# A nanobody against a Rib/alpha-like domain-containing protein

The surface covered by the nanobody consisted mostly of loops, together with a lysine on a strand, in a Rib/alpha-like domain-containing protein from Limosilactobacillus balticus. All structures and binding changes described here were computed, and none was measured.

Target sequence: DKYAPEGQTINTKTGVVPDPADGIKNKDELPAGTKYTWKDTPDVSTEGNKPATVVVTYPDGSRDEVPVTVHVTKPSTASD

Starting nanobody (VHH, 112 residues): EVQLVESGGGLVQAGGSLRLSCVASGIIIFSYDLAWYRQPPGNERDWVATIQDVDTYYADSVKGRFTVSRDNAKNTLYLQMNSLEPEDTATYYCWDMERYIWGQGTLVTVSS

Residues were numbered sequentially along each chain, without an antibody numbering scheme. Every mutation was in the binder, and each variant was built on and compared with the incumbent, the best design so far.

## The binder's face over the T14–V17 loop

At the start, the binder's CDR2 and CDR3 lay against target residues K13 to V17, while its framework met T14, G15, S45 and the stretch from K74 to T77.

For Q52L/M97R, the predicted binding outlook was strongly negative, and no reliable pose emerged. In CDR2, Q52 had hydrogen-bonded to the backbone of target V17 and rested against that residue, while M97 in CDR3 had lain on target V16. Leucine cannot make that bond, and arginine would bring positive charge near target K13, so either mutation could have been responsible.

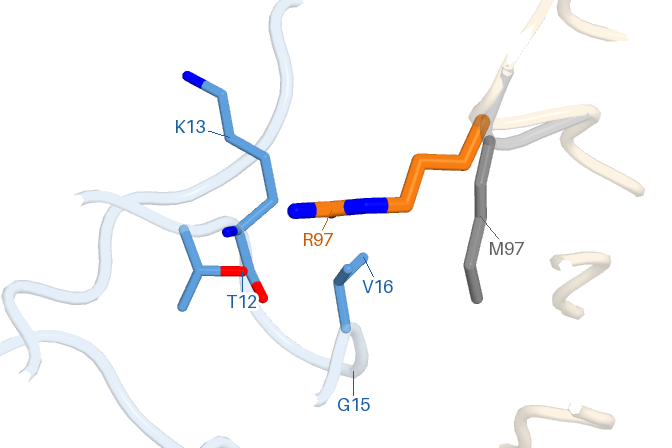
M97R laid onto the earlier pose near target T12, K13, G15 and V16, with the old side chain gray, the new one orange and target residues blue, as in all close-ups. Only one of the repeated predictions is pictured each time, with dashes for its possible hydrogen bonds; the text follows the consensus of the predictions, so the two can differ.

I29V/T50S/Y57I/E98D was probably a better binder by the prediction, and it became the incumbent. In CDR2, S50 kept threonine's hydrogen bond to the backbone of target G15 but gave up its packing there. Y57 had rested on target V17 and T41, whereas I57 only grazed G15, V17 and V44. Framework Y37, already bonded to the backbone of target T14, gained a further hydrogen bond to that residue. Positions 29 and 98 made no lasting contact. Smaller CDR2 side chains may have let the loop settle better, although no mutation was isolated.

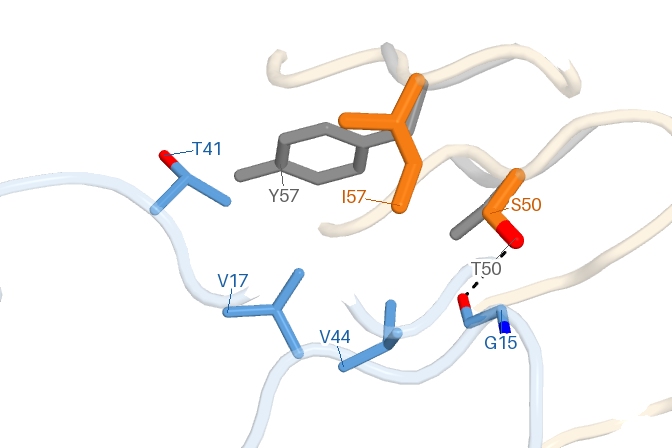
Y57I and T50S beside target G15, V17, T41 and V44.

S50N/Q52K/M97Y/I101L seemed to hurt predicted binding severely, leaving the complex without a dependable placement. The mutations replaced the side chains bonded to the target backbone at G15 and V17, and put a rigid ring where methionine had met V16. I101 in CDR3 had not engaged the target, making its conservative replacement the least likely cause.

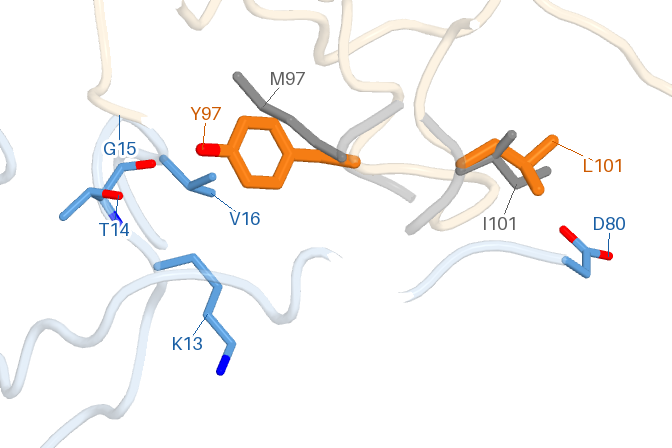
M97Y and I101L laid onto the earlier pose, with target K13, T14, G15, V16 and D80.

The computed outlook for S50L/Q52L/W95Y/I101P was also very poor, with no credible pose. Leucines at 50 and 52 could supply neither hydrogen bond to the target backbone. Tyrosine offered a smaller ring than CDR3's W95, which had spanned target K13, V16 and P75, and proline may have distorted CDR3.

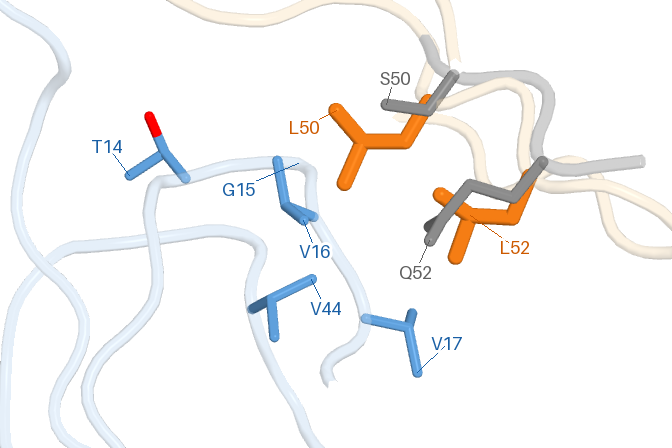
Q52L and S50L laid onto the earlier pose, with target T14, G15, V16, V17 and V44.

Q52T/I57F was predicted to be a much worse binder and could not be placed with confidence. Threonine is polar but may have been too short to reach the backbone of target V17 as glutamine had. Phenylalanine also returned aromatic bulk to a position where isoleucine had only brushed the target.

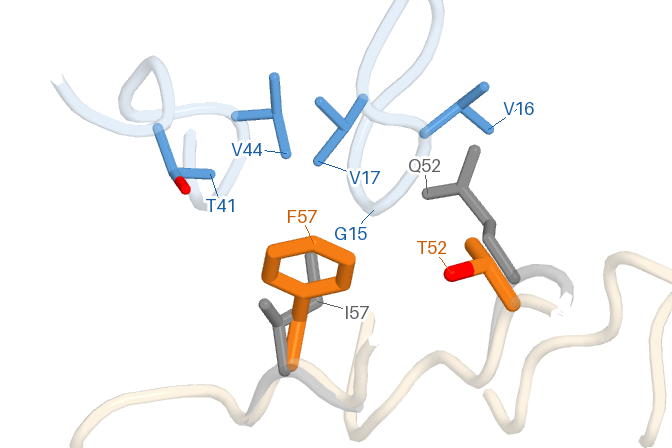
Q52T and I57F laid onto the earlier pose, with target G15, V16, V17, T41 and V44.

## The rim near K13 and the contacts along G15–V17

F30R/Y100E seemed to help binding in the model and was carried forward. Neither original residue had held a contact with the target, and R30 in CDR1 made none either. E100 in CDR3 came lightly against target K13. An acid near that lysine could be electrostatically favorable, but no salt bridge was seen, and a contribution from F30R could not be excluded.

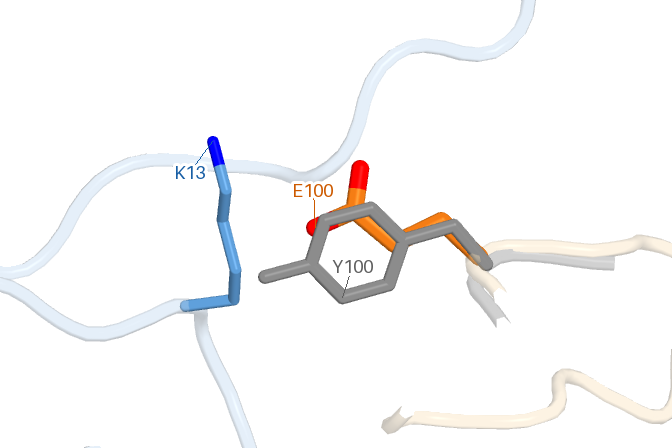
Y100E beside target K13.

For S50N/I57V, the predicted outlook was sharply negative, and the pose became uncertain. Asparagine can form hydrogen bonds, but may have been too large for the space where serine met the backbone of target G15. Valine also shortened a side chain that had only just reached G15, V17 and V44.

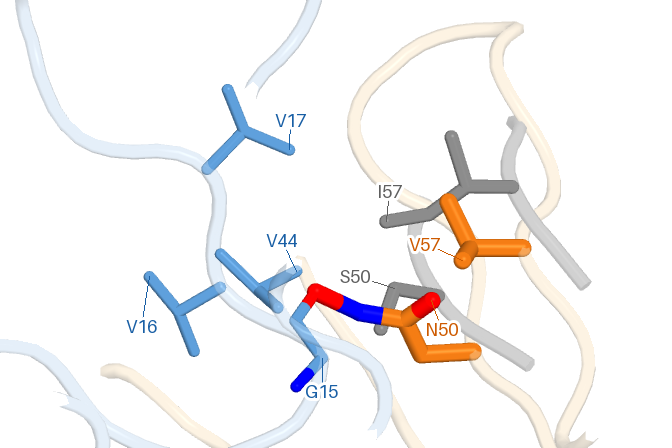
S50N and I57V with target G15, V16, V17 and V44.

Q52S/M97V was probably a worse binder, as modelled. In this incumbent, Q52 lay against target V16 and V17 and bonded to the V17 backbone, but S52 held none of these contacts. V97 still rested on V16, although binder W95 lost its contact with that valine. The pattern suggested that position 52 needed length as well as polarity.

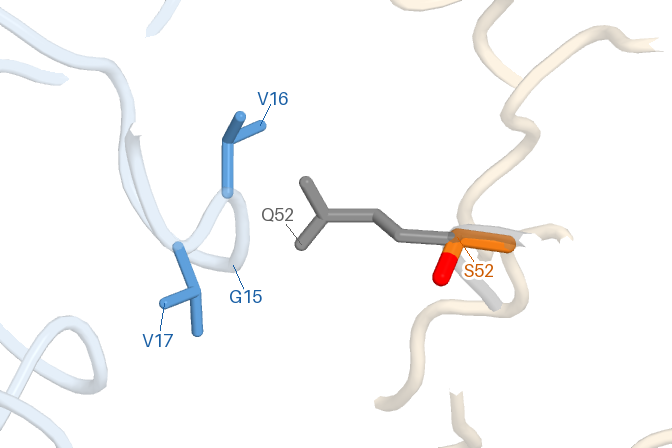
Q52S beside target G15, V16 and V17.

W95F/M97R appeared to damage predicted binding badly and gave no trustworthy pose. Both of the CDR3 residues covering target V16 were changed. Phenylalanine had less surface than tryptophan with which to span K13, V16 and P75, and arginine probably suited a site beside a valine and a lysine less well than methionine did.

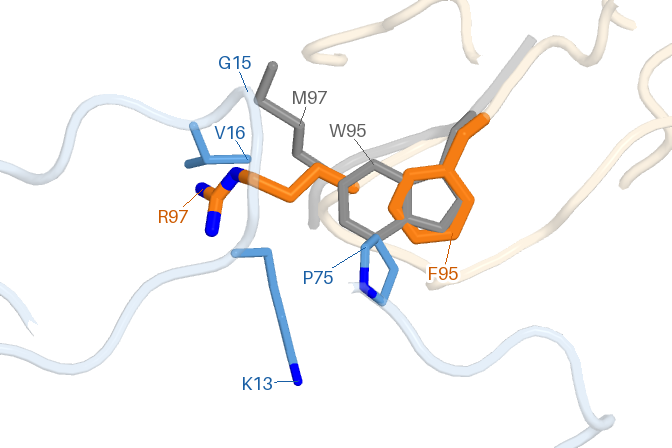
W95F and M97R with target K13, G15, V16 and P75.

The modelled outlook for S50Q/E100D was far poorer than the incumbent's, with no settled pose. Aspartate kept the charge that had grazed target K13, though with less reach. Glutamine was the greater change, and crowding where serine had bonded to the G15 backbone was the more plausible explanation.

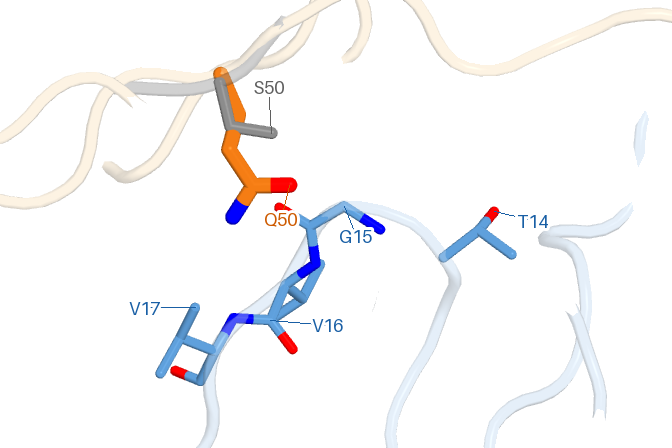
S50Q laid onto the earlier pose, with target T14, G15, V16 and V17.

S50Q/Q52F/W95S/M97W was expected to bind far less well, and its placement was unreliable. It enlarged the residue facing target G15, removed the amide bonded to V17, stripped the ring from between K13, V16 and P75, and added bulk over V16. These effects could not be separated.

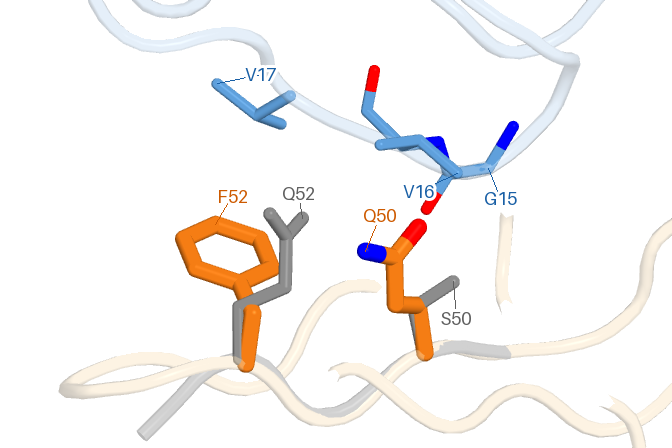
Q52F and S50Q laid onto the earlier pose, with target G15, V16 and V17.

S50T/I57Y, which restored both starting residues, seemed to hurt computed binding. T50 kept the backbone bond to target G15 and pressed against it again, and Y57 returned to V17 and T41. However, binder Y37 lost its added hydrogen bond to target T14. That bond thus came and went with the S50/I57 pair, which may have mattered more than the extra packing.

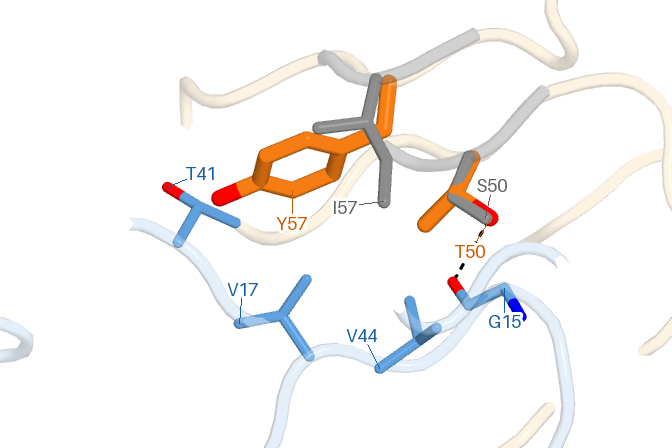
I57Y and S50T beside target G15, V17, T41 and V44.

## CDR1 and the patch around V16 and V17

For I28A/Y32N, the predicted outlook was positive, and this variant became the incumbent. Neither CDR1 position engaged the target before or after mutation. The only new interaction brought binder E44 close to target E47, a pairing of like charges that would ordinarily be unfavorable. The contacts therefore did not explain the gain.

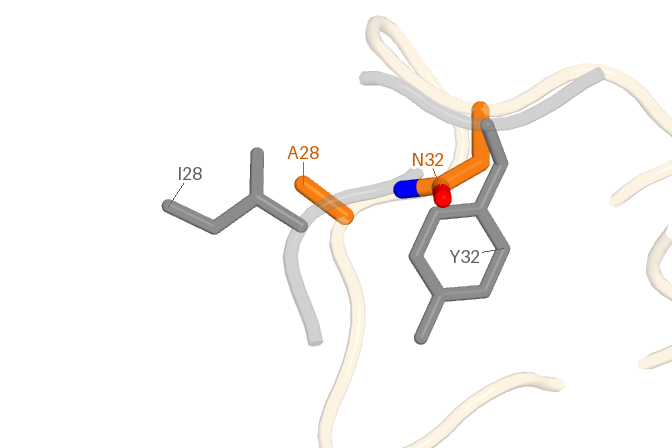
I28A and Y32N, with no target residue close enough to be drawn.

Q52M/R99K was probably a worse binder according to the model. Methionine, similar in length to glutamine, still lay against target V17 but lost the hydrogen bond to its backbone. Position 99 in CDR3 stayed out of contact with either side chain, so the missing bond was the likelier cause.

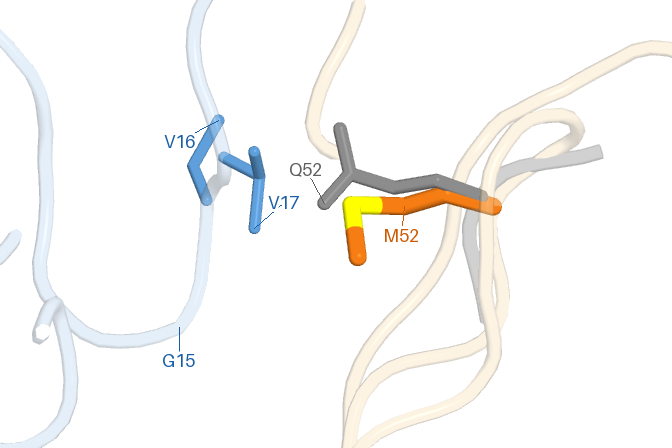
Q52M beside target G15, V16 and V17.

Q52S/I57T seemed to weaken predicted binding greatly, and no convincing pose was found. Serine at 52 had already failed to reach target V17 in another variant. Here threonine also made position 57 smaller and more polar, perhaps removing its light contact with V17 and V44.

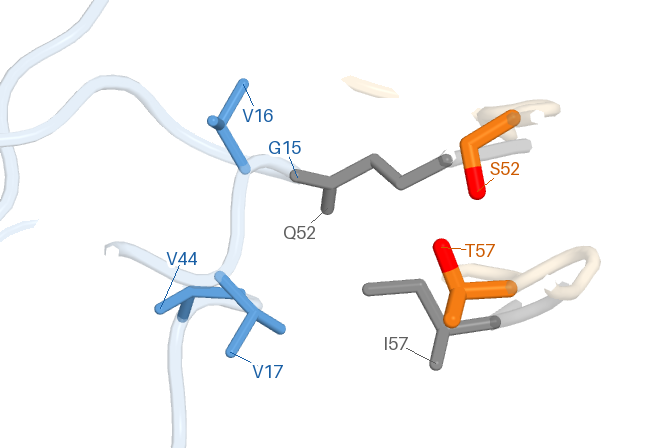
Q52S and I57T with target G15, V16, V17 and V44.

The computed outlook for Q52L/W95A was strongly negative. L52 stayed against target V17 without the backbone bond, and A95 lost tryptophan's contacts with K13, V16 and P75. The pose shifted, bringing binder M97 against K13 and taking binder E44 away from target E47. In the framework, R45 left target T77 and W102 lost its bond to the S76 backbone. These distant losses suggested that W95, Q52 or both helped to position the whole nanobody.

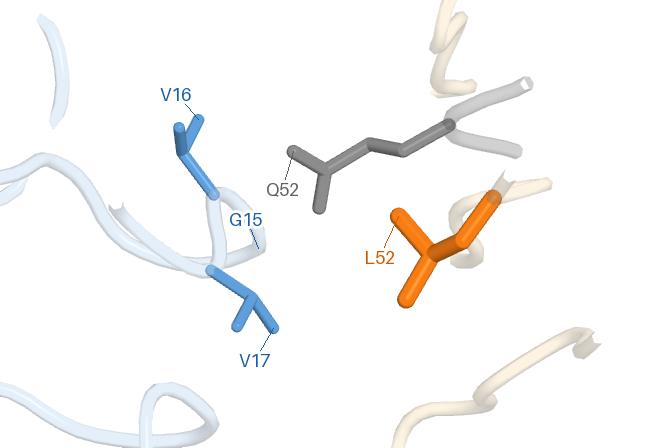
Q52L beside target G15, V16 and V17.

I57Y/M97W was predicted to be a much worse binder. Y57 rested on target V17 in place of isoleucine's glancing contacts, and W97 touched K13 as well as V16. The added packing thus brought no predicted benefit. The rings may have been too bulky for this surface, but the contacts alone did not account for so large a loss.

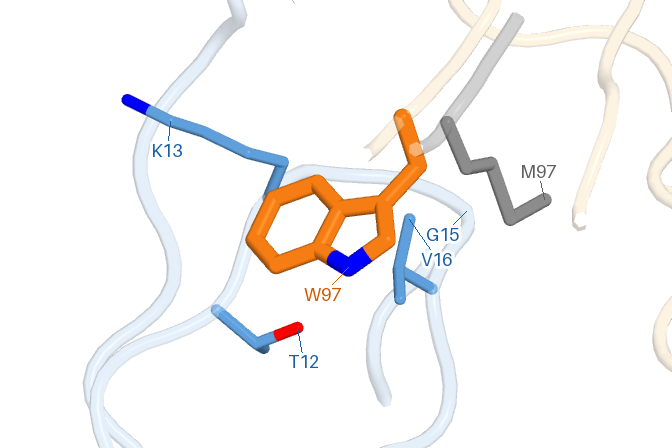
M97W with target T12, K13, G15 and V16.

Q52R/I57Y/M97R/E100D seemed very harmful to modelled binding and left the pose unresolved. Arginines replaced the amide bonded to target V17 and the methionine on V16, while tyrosine returned at 57 and the acid near K13 was shortened. Large charged groups probably fitted poorly against the valines, although the individual contributions were unknown.

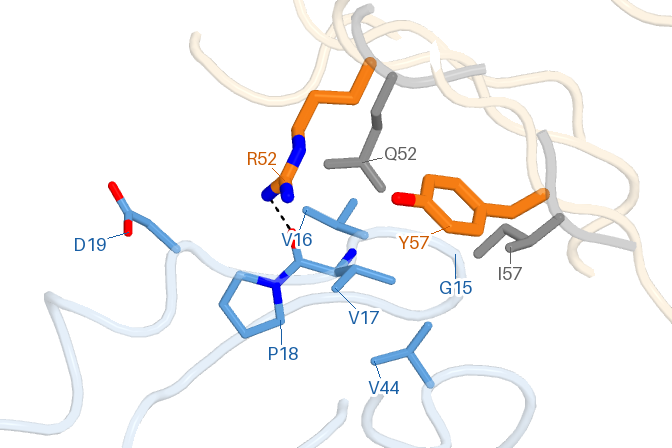
Q52R and I57Y with target G15, V16, V17, P18, D19 and V44.

## The whole interface

The best design carried I28A/I29V/F30R/Y32N/T50S/Y57I/E98D/Y100E. It was predicted to bind far better than the starting nanobody, and its modelled interface was confident.

Final sequence: EVQLVESGGGLVQAGGSLRLSCVASGIAVRSNDLAWYRQPPGNERDWVASIQDVDTIYADSVKGRFTVSRDNAKNTLYLQMNSLEPEDTATYYCWDMDREIWGQGTLVTVSS

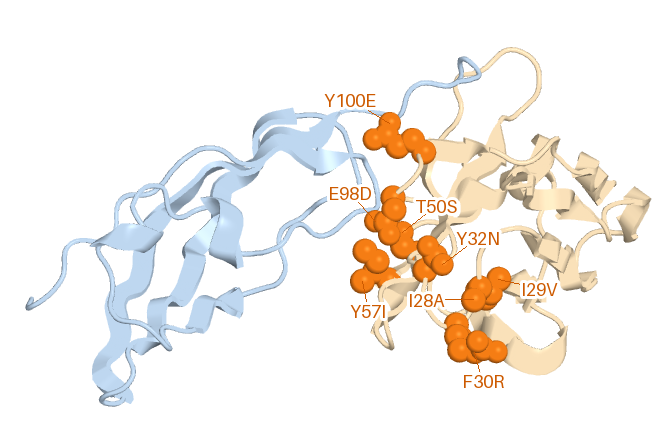
The final complex, with the target pale blue, the binder pale orange and side chains that differ from the start as orange spheres.

The unmutated framework supplied much of the interface. Binder Y37 hydrogen-bonded to target T14 and lay on P75, and W47 covered T14, G15 and S45. Binder E44 and D46 formed salt bridges with target K74, R45 rested on T77, and W102 lay across P75 and T77 while bonding to the S76 backbone. Because these positions were never varied, their individual importance was untested.

In the CDRs, the predictions favored a small hydroxyl side chain at binder position 50 for the backbone of target G15, and glutamine at 52 to both reach and bond with V17. They favored tryptophan at 95 across K13, V16 and P75, and flexible, nonpolar methionine at 97 over V16. Isoleucine at 57 alongside S50, and glutamate at 100 near K13, belonged to favored combinations, as did CDR1 changes that made no direct contact.

The predictions disfavored every variant that enlarged S50, replaced Q52 or W95, or put an aromatic ring or arginine at 97, and likewise those that exchanged I57 for an aromatic or smaller residue. All of these changes came in combination with others. Taken together, they suggested that this target was better served by well-placed backbone hydrogen bonds and a close fit over its valines than by added bulk.